User: The target is a DUF3168 domain-containing protein from Atopobiaceae.

Target sequence: MNYDVLSELTKYISQKLNVPASTRVPAREPKEFITLTRTGGSATIGWDTANLAVQAWSATDAAAYKLALAVRLLLLECWQELDKVIKVEVQSIYDFPDPDSKKYRYQLDVYVTTRL

Starting binder: DLVEDQVREAARETGISEEEIRRMARAVADEVAGSPEEAEELYPYVLLEAANILKKMFRRYGEVGDPALMERFYGELRAYARAVRDRLRARHQ

All structures and substitution effects here are inferred from computational predictions, not measured. What happens when the binder takes P44Y, Y45Q, N52L and R91D?

Reply: Predicted affinity is much lower, and the model cannot place the mutant reliably. In the starting binder, Y45 on helix 3 lies across target T44, I45, G46 and W47, R91 meets target I45, and P44 and N52 only graze the surface. Losing the broad tyrosine contact is a plausible cause, though the four substitutions cannot be separated.

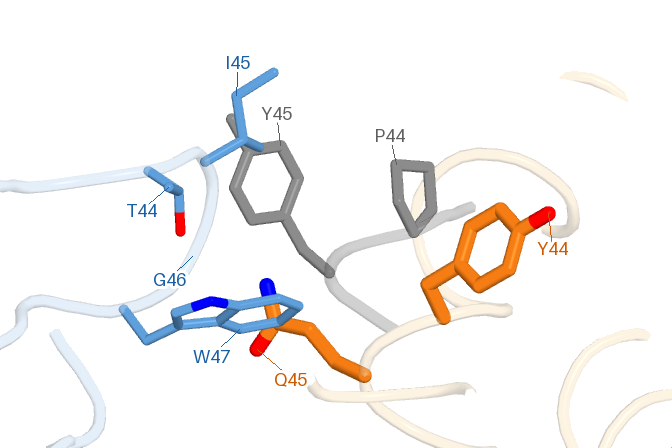
Binder Y45Q and P44Y near target T44, I45, G46 and W47, with old side chains gray, new ones orange and target residues blue. Only one of the repeated predictions is pictured each time, with dashes for its possible hydrogen bonds; the text counts only contacts that most of the models share.

User: What about Q6M in helix 1?

Reply: The modelled interface improves, making this the best design so far. Glutamine rests against target I86, while methionine reaches both I86 and K87. Its flexible, nonpolar side chain probably suits the isoleucine and the hydrocarbon stem of the lysine. Binder E9 also gains a salt bridge to target K87, and binder R59 a hydrogen bond to target Q80.

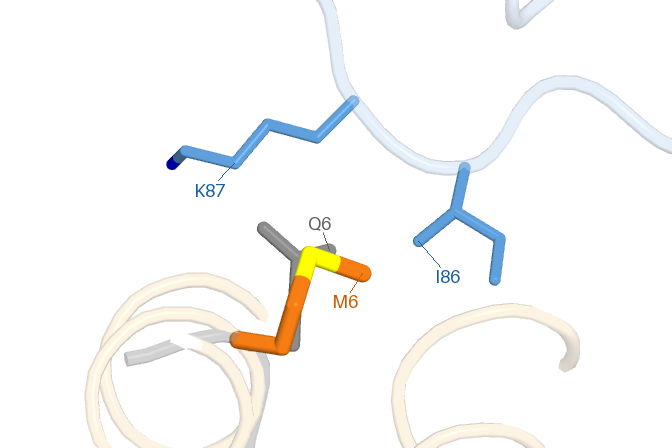
Binder Q6M beside target I86 and K87.

User: Keeping M6, what do L2H, K55A, R59V and R87G do?

Reply: This mutant comes out far behind in the prediction. Binder L2 sits against target W47 and T113, whereas histidine only skims the area. V59 cannot hydrogen-bond to target Q80, and G87 gives up most of the arginine's contact with target I45 and L116, although A55 still meets target W79. The damage may be spread over several sites.

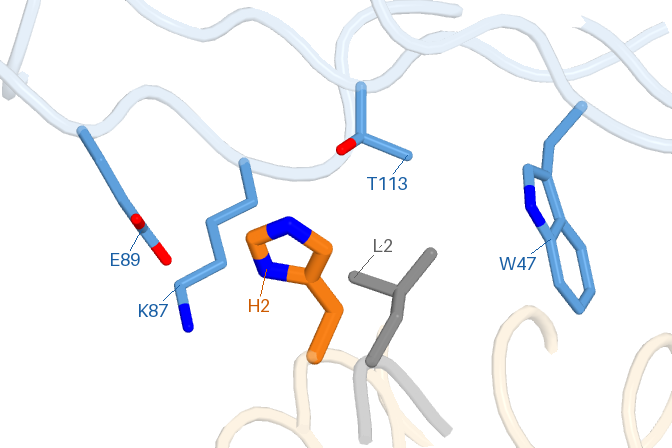
Binder L2H with target W47, K87, E89 and T113.

User: And M24R, L48A, N52D and Y80F?

Reply: Binding is predicted to be far weaker, with no dependable docking. Binder M24 has no steady contact to lose, but L48 ordinarily covers target W47 and I86, N52 meets target I86, and Y80 hydrogen-bonds to the backbone of target G46. Shrinking the leucine, putting a charge beside isoleucine and removing the tyrosine hydroxyl could each contribute.

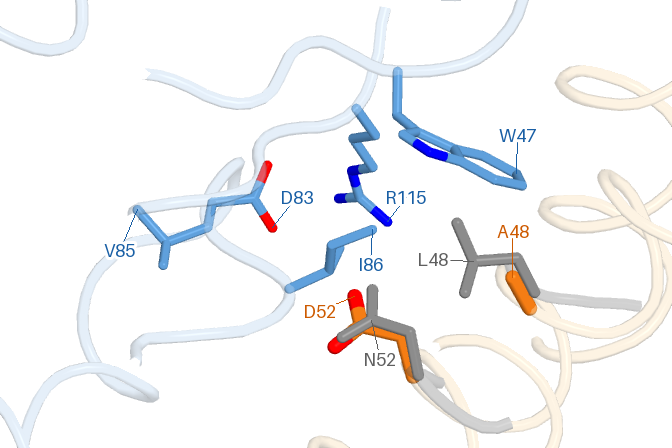
Binder N52D and L48A near target W47, D83, V85, I86 and R115.

User: How do L2S and M6S fare together?

Reply: The modelled interface deteriorates sharply. On helix 1, L2 contacts target W47 and T113, and M6 contacts target I86 and K87, but the serines hardly reach the surface. The salt bridge to target K87 shifts from binder E9 to D5. This face of the helix appears to need more nonpolar bulk than two serines supply.

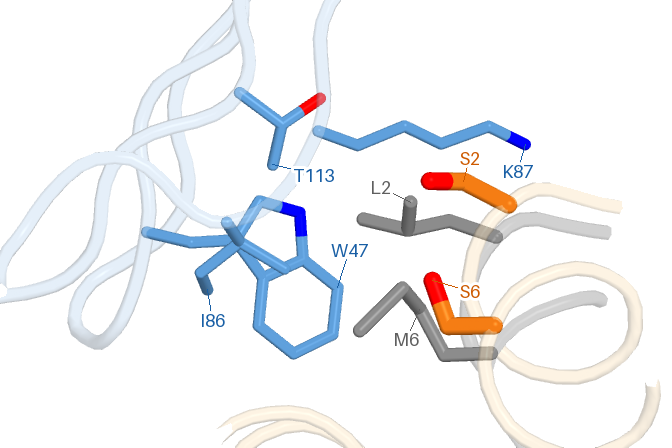
Binder L2S and M6S opposite target W47, I86, K87 and T113.

User: What is the effect of L48H with K56H?

Reply: By the model, the mutant is much less likely to bind, and its placement is uncertain. Both substitutions lie on helix 3. One puts a polar ring where leucine meets target W47 and I86. The other removes a lysine that contacts target W79 and D83 and hydrogen-bonds to the V85 backbone, a reach histidine probably lacks. Either could be responsible.

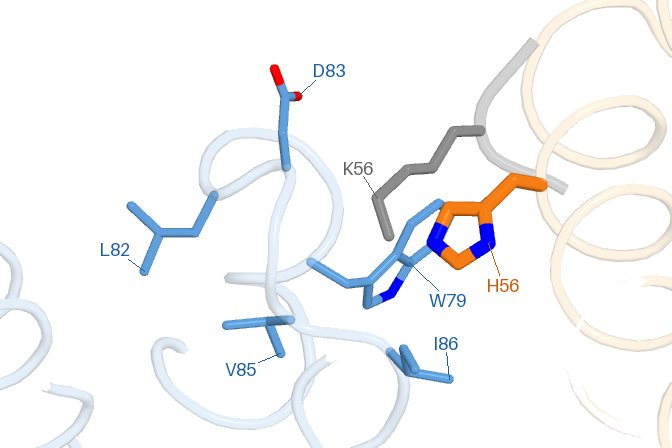
Binder K56H among target W79, L82, D83, V85 and I86.

User: What about E9D, L48A, R59H and V84R?

Reply: Predicted affinity is lower. Binder D9 keeps the salt bridge to target K87, but A48 loses target I86 and H59 loses the hydrogen bond to target Q80. Binder R84 and R87 gain hydrogen bonds to the backbone of target L116, which apparently do not offset the losses.

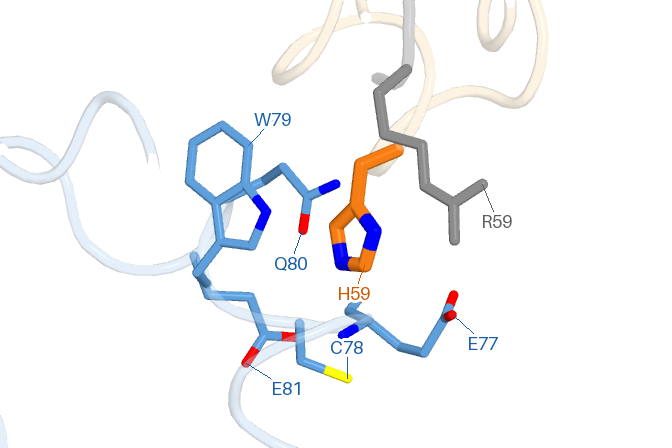
Binder R59H beside target E77, C78, W79, Q80 and E81.

User: What does K56Y do alone?

Reply: It is predicted to bind much more weakly. Tyrosine still meets target W79, but the contact with target D83 and the hydrogen bond to the V85 backbone disappear, and binder K55 loses target W79. A slender chain ending in an amine seems better suited than a ring to reaching this loop's backbone.

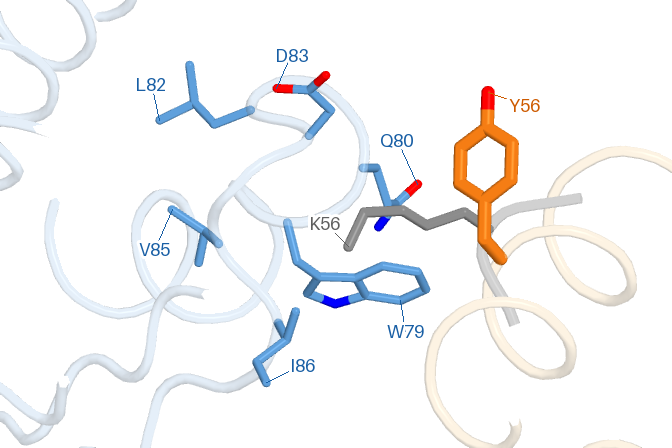
Binder K56Y near target W79, D83 and V85.

User: And N52Y, a helical turn away?

Reply: That mutant comes out behind in the prediction. Tyrosine keeps the asparagine's contact with target I86, and adds target R115 and a hydrogen bond to the D83 backbone. However, binder K56 trades its bond to the target V85 backbone for a salt bridge with target D83, and binder Y80 loses target R115. The larger ring may gain contacts at its neighbors' expense.

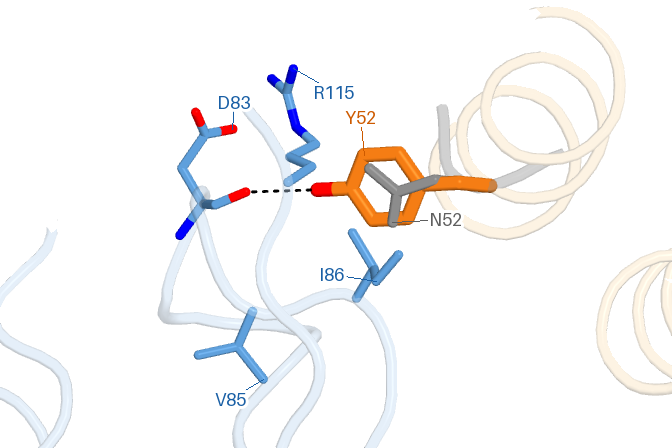
Binder N52Y with target D83, V85, I86 and R115.

User: How does the combination M6K, E9D, L48V and L88A compare?

Reply: Its predicted affinity is far lower. Binder K6 hydrogen-bonds to the backbone of target I86 but lacks methionine's contact with target K87, and D9 loses the salt bridge there. A88 retains only a trace of leucine's contact with target I45, while V48 still meets target W47 and I86. The losses point toward helices 1 and 4, without isolating a cause.

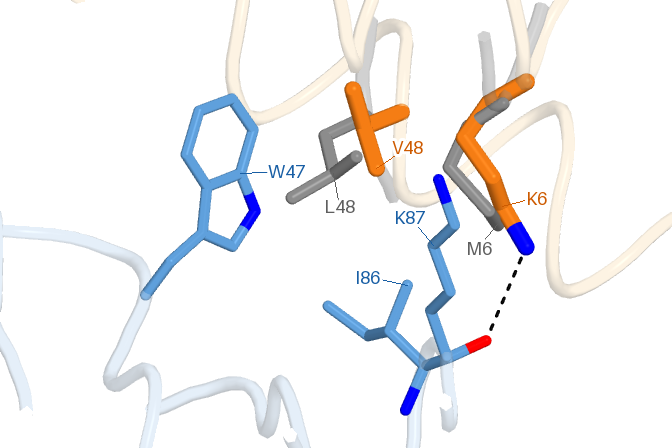
Binder L48V and M6K beside target W47, I86 and K87.

User: What happens with D1S, K55F, Y80F and R91A?

Reply: The modelled interface deteriorates badly, leaving no trustworthy arrangement. Binder D1 and R91 have little or no contact beforehand, whereas K55 leans on target W79 and Y80 hydrogen-bonds to the target G46 backbone. Y80F again accompanies a large drop, suggesting that the hydroxyl matters, though other substitutions are present each time.

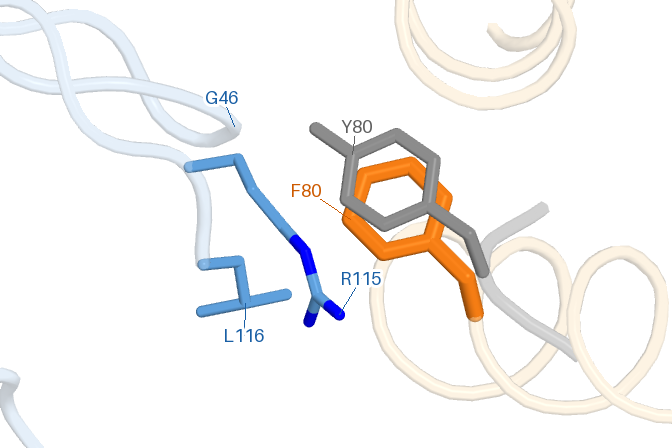
Binder Y80F near target G46, R115 and L116.

User: And L48Y by itself?

Reply: The model finds it far less likely to bind and settles on no reliable complex. Leucine fits against target W47 and I86, where a long, rigid aromatic side chain is probably too bulky. The best design so far still carries only Q6M.

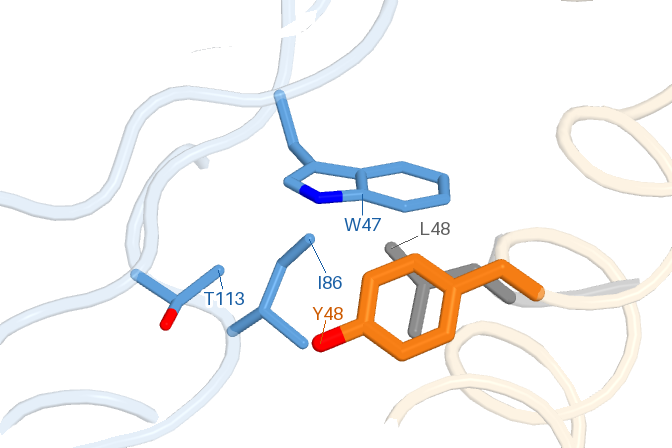
Binder L48Y with target W47, I86 and T113.

User: What about L48V with A83L?

Reply: This pair is predicted to bind more tightly and becomes the best design so far. Binder V48 keeps target W47 but gives up I86. On helix 4, L83 settles against target L116, which alanine only brushes. The added hydrophobic contact is an appealing explanation, but neither substitution is tested alone.

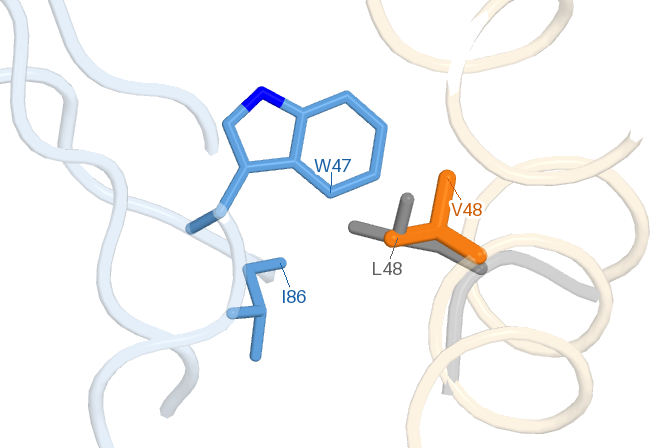
Binder L48V beside target W47 and I86.

User: On that background, what do E49L, E63S, D66S and R91A do?

Reply: The mutant comes out ahead in the prediction, so all four are carried forward. Binder L49 loses glutamate's salt bridge to target R115 but stays against that side chain, perhaps along its nonpolar stem. Binder loop positions 63 and 66 have no steady contact before or after, and A91 drops a marginal one with target I45. These contacts do not explain the gain.

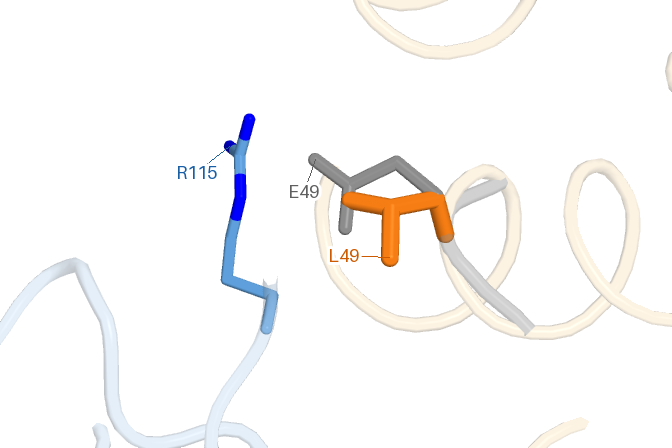
Binder E49L next to target R115.

User: How about E13Q, Y45F, R87M and L88H?

Reply: Predicted affinity is much lower, even though each replaced residue keeps its target partners. Elsewhere, binder M6 loses target I86, binder R59 loses target W79, and the salt bridge to target K87 moves from binder E9 to D5. The missing tyrosine hydroxyl, the lost arginine charge or a polar histidine against target I45 might matter, but the cause is unclear.

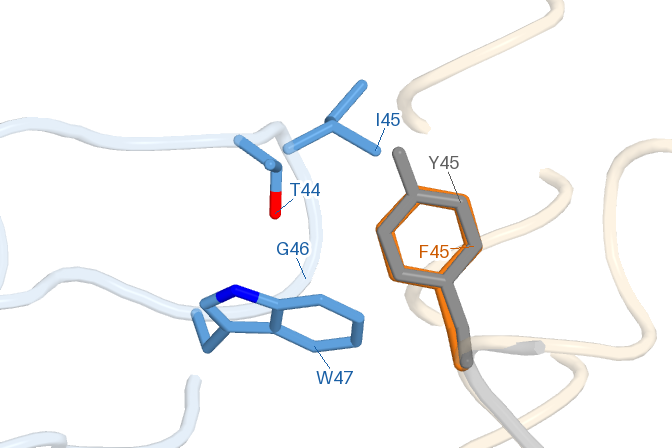
Binder Y45F along target T44, I45, G46 and W47.

User: What do D5Q and L83W give?

Reply: The modelled interface deteriorates. Binder Q5 removes a negative charge near target E89 and contacts target K87, which looks favorable. W83 meets target L116 as leucine does, but binder R87 loses its contact there. The tryptophan may crowd the arginine, although new contacts elsewhere make the result hard to explain.

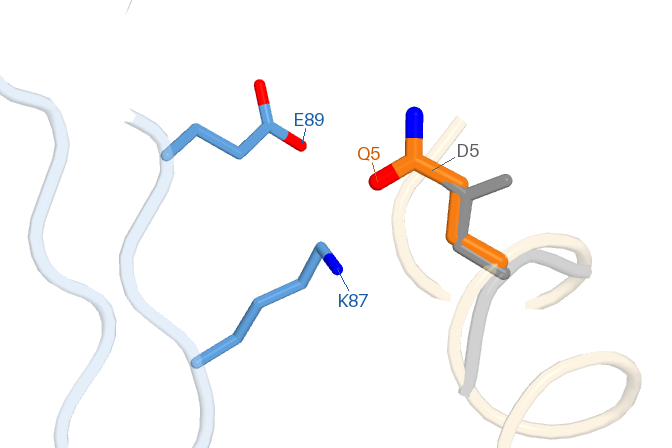
Binder D5Q near target K87 and E89.

User: What about the charge reversal E9K?

Reply: It is predicted to bind more weakly. Glutamate pairs with target K87, whereas lysine makes no steady contact, consistent with repulsion between like charges. Binder D5 takes over the salt bridge, but binder M6 loses target K87 and binder L83 loses target L116.

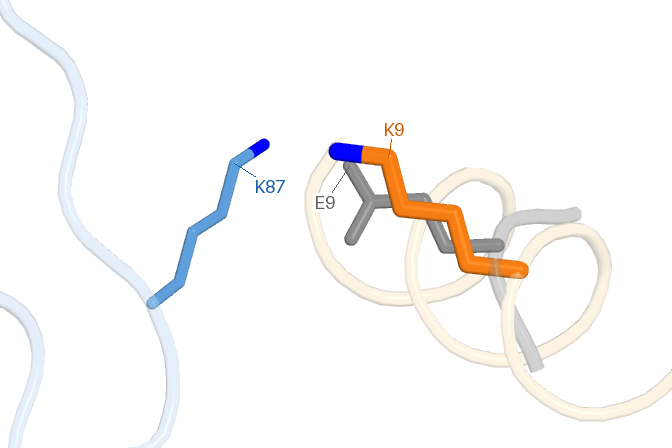
Binder E9K opposite target K87.

User: And M6Q, V48L, K56R and V84M?

Reply: This mutant falls far behind in the prediction and cannot be docked with confidence. M6Q undoes an earlier gain at target I86 and K87, and V48L restores leucine beside target W47. K56R replaces the amine that bonds to the target D83 and V85 backbone with a broader group, while V84M adds length near target I45, G46 and L116. Their separate effects are unknown.

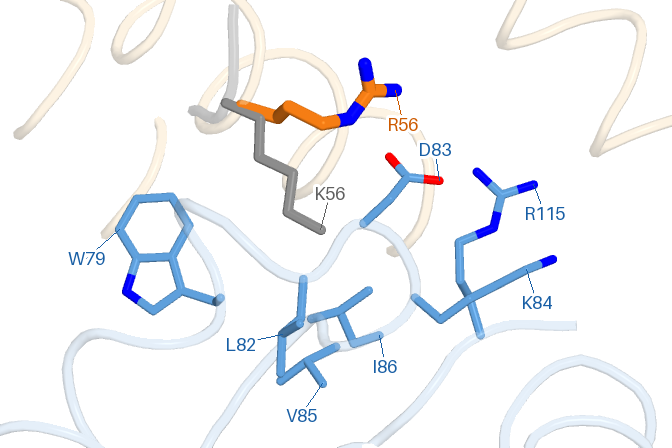
Binder K56R near target W79, D83 and V85, with the mutant laid onto the earlier design's pose.

User: What does R87K do?

Reply: Predicted affinity is far lower, despite the unchanged charge. On helix 4, arginine lies against target I45 and L116, while lysine instead forms a salt bridge with target D83. Arginine's reach and flat end group seem to matter beyond its positive charge.

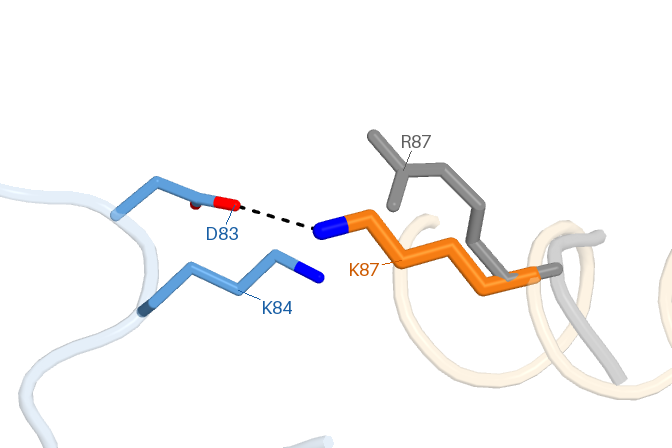
Binder R87K near target D83 and K84, with the old binder laid onto the new pose.

User: Which design is best overall, and what does this target want from a binder?

Reply: The best carries Q6M, L48V, E49L, E63S, D66S, A83L and R91A. Its predicted affinity is far higher than the starting binder's, and its interface is modelled with confidence.

Final sequence: DLVEDMVREAARETGISEEEIRRMARAVADEVAGSPEEAEELYPYVLVLAANILKKMFRRYGSVGSPALMERFYGELRAYARLVRDRLRAAHQ

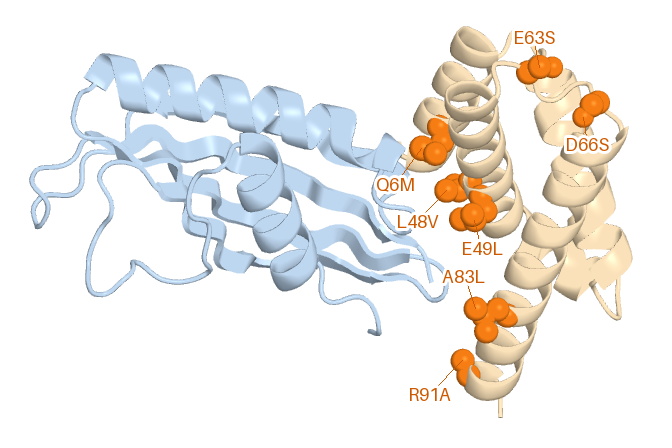
The final complex, with the target pale blue, the binder pale orange and side chains that differ from the start as orange spheres.

The predictions favor nonpolar cover over target I45, W47, I86 and L116. On the binder, that means leucine at 2, methionine at 6, tyrosine at 45, a modest aliphatic side chain at 48, leucines at 83 and 88, and the long arginine at 87. Leucine at 49 is accepted against target R115, so a salt bridge there appears dispensable.

They also favor well-placed polar groups: binder E9 pairing with target K87, binder K56 reaching the target D83 and V85 backbone, and binder Y80 bonding to the target G46 backbone. Binder K55 and R59 lay long side chains against target W79, with R59 also bonding to target Q80.

Single substitutions in the binder argue against tyrosine at 48, 52 or 56 and lysine at 9 or 87. With less certainty, the combined mutants argue against small polar residues at 2 and 6, and against replacing Y45 or Y80, even with phenylalanine.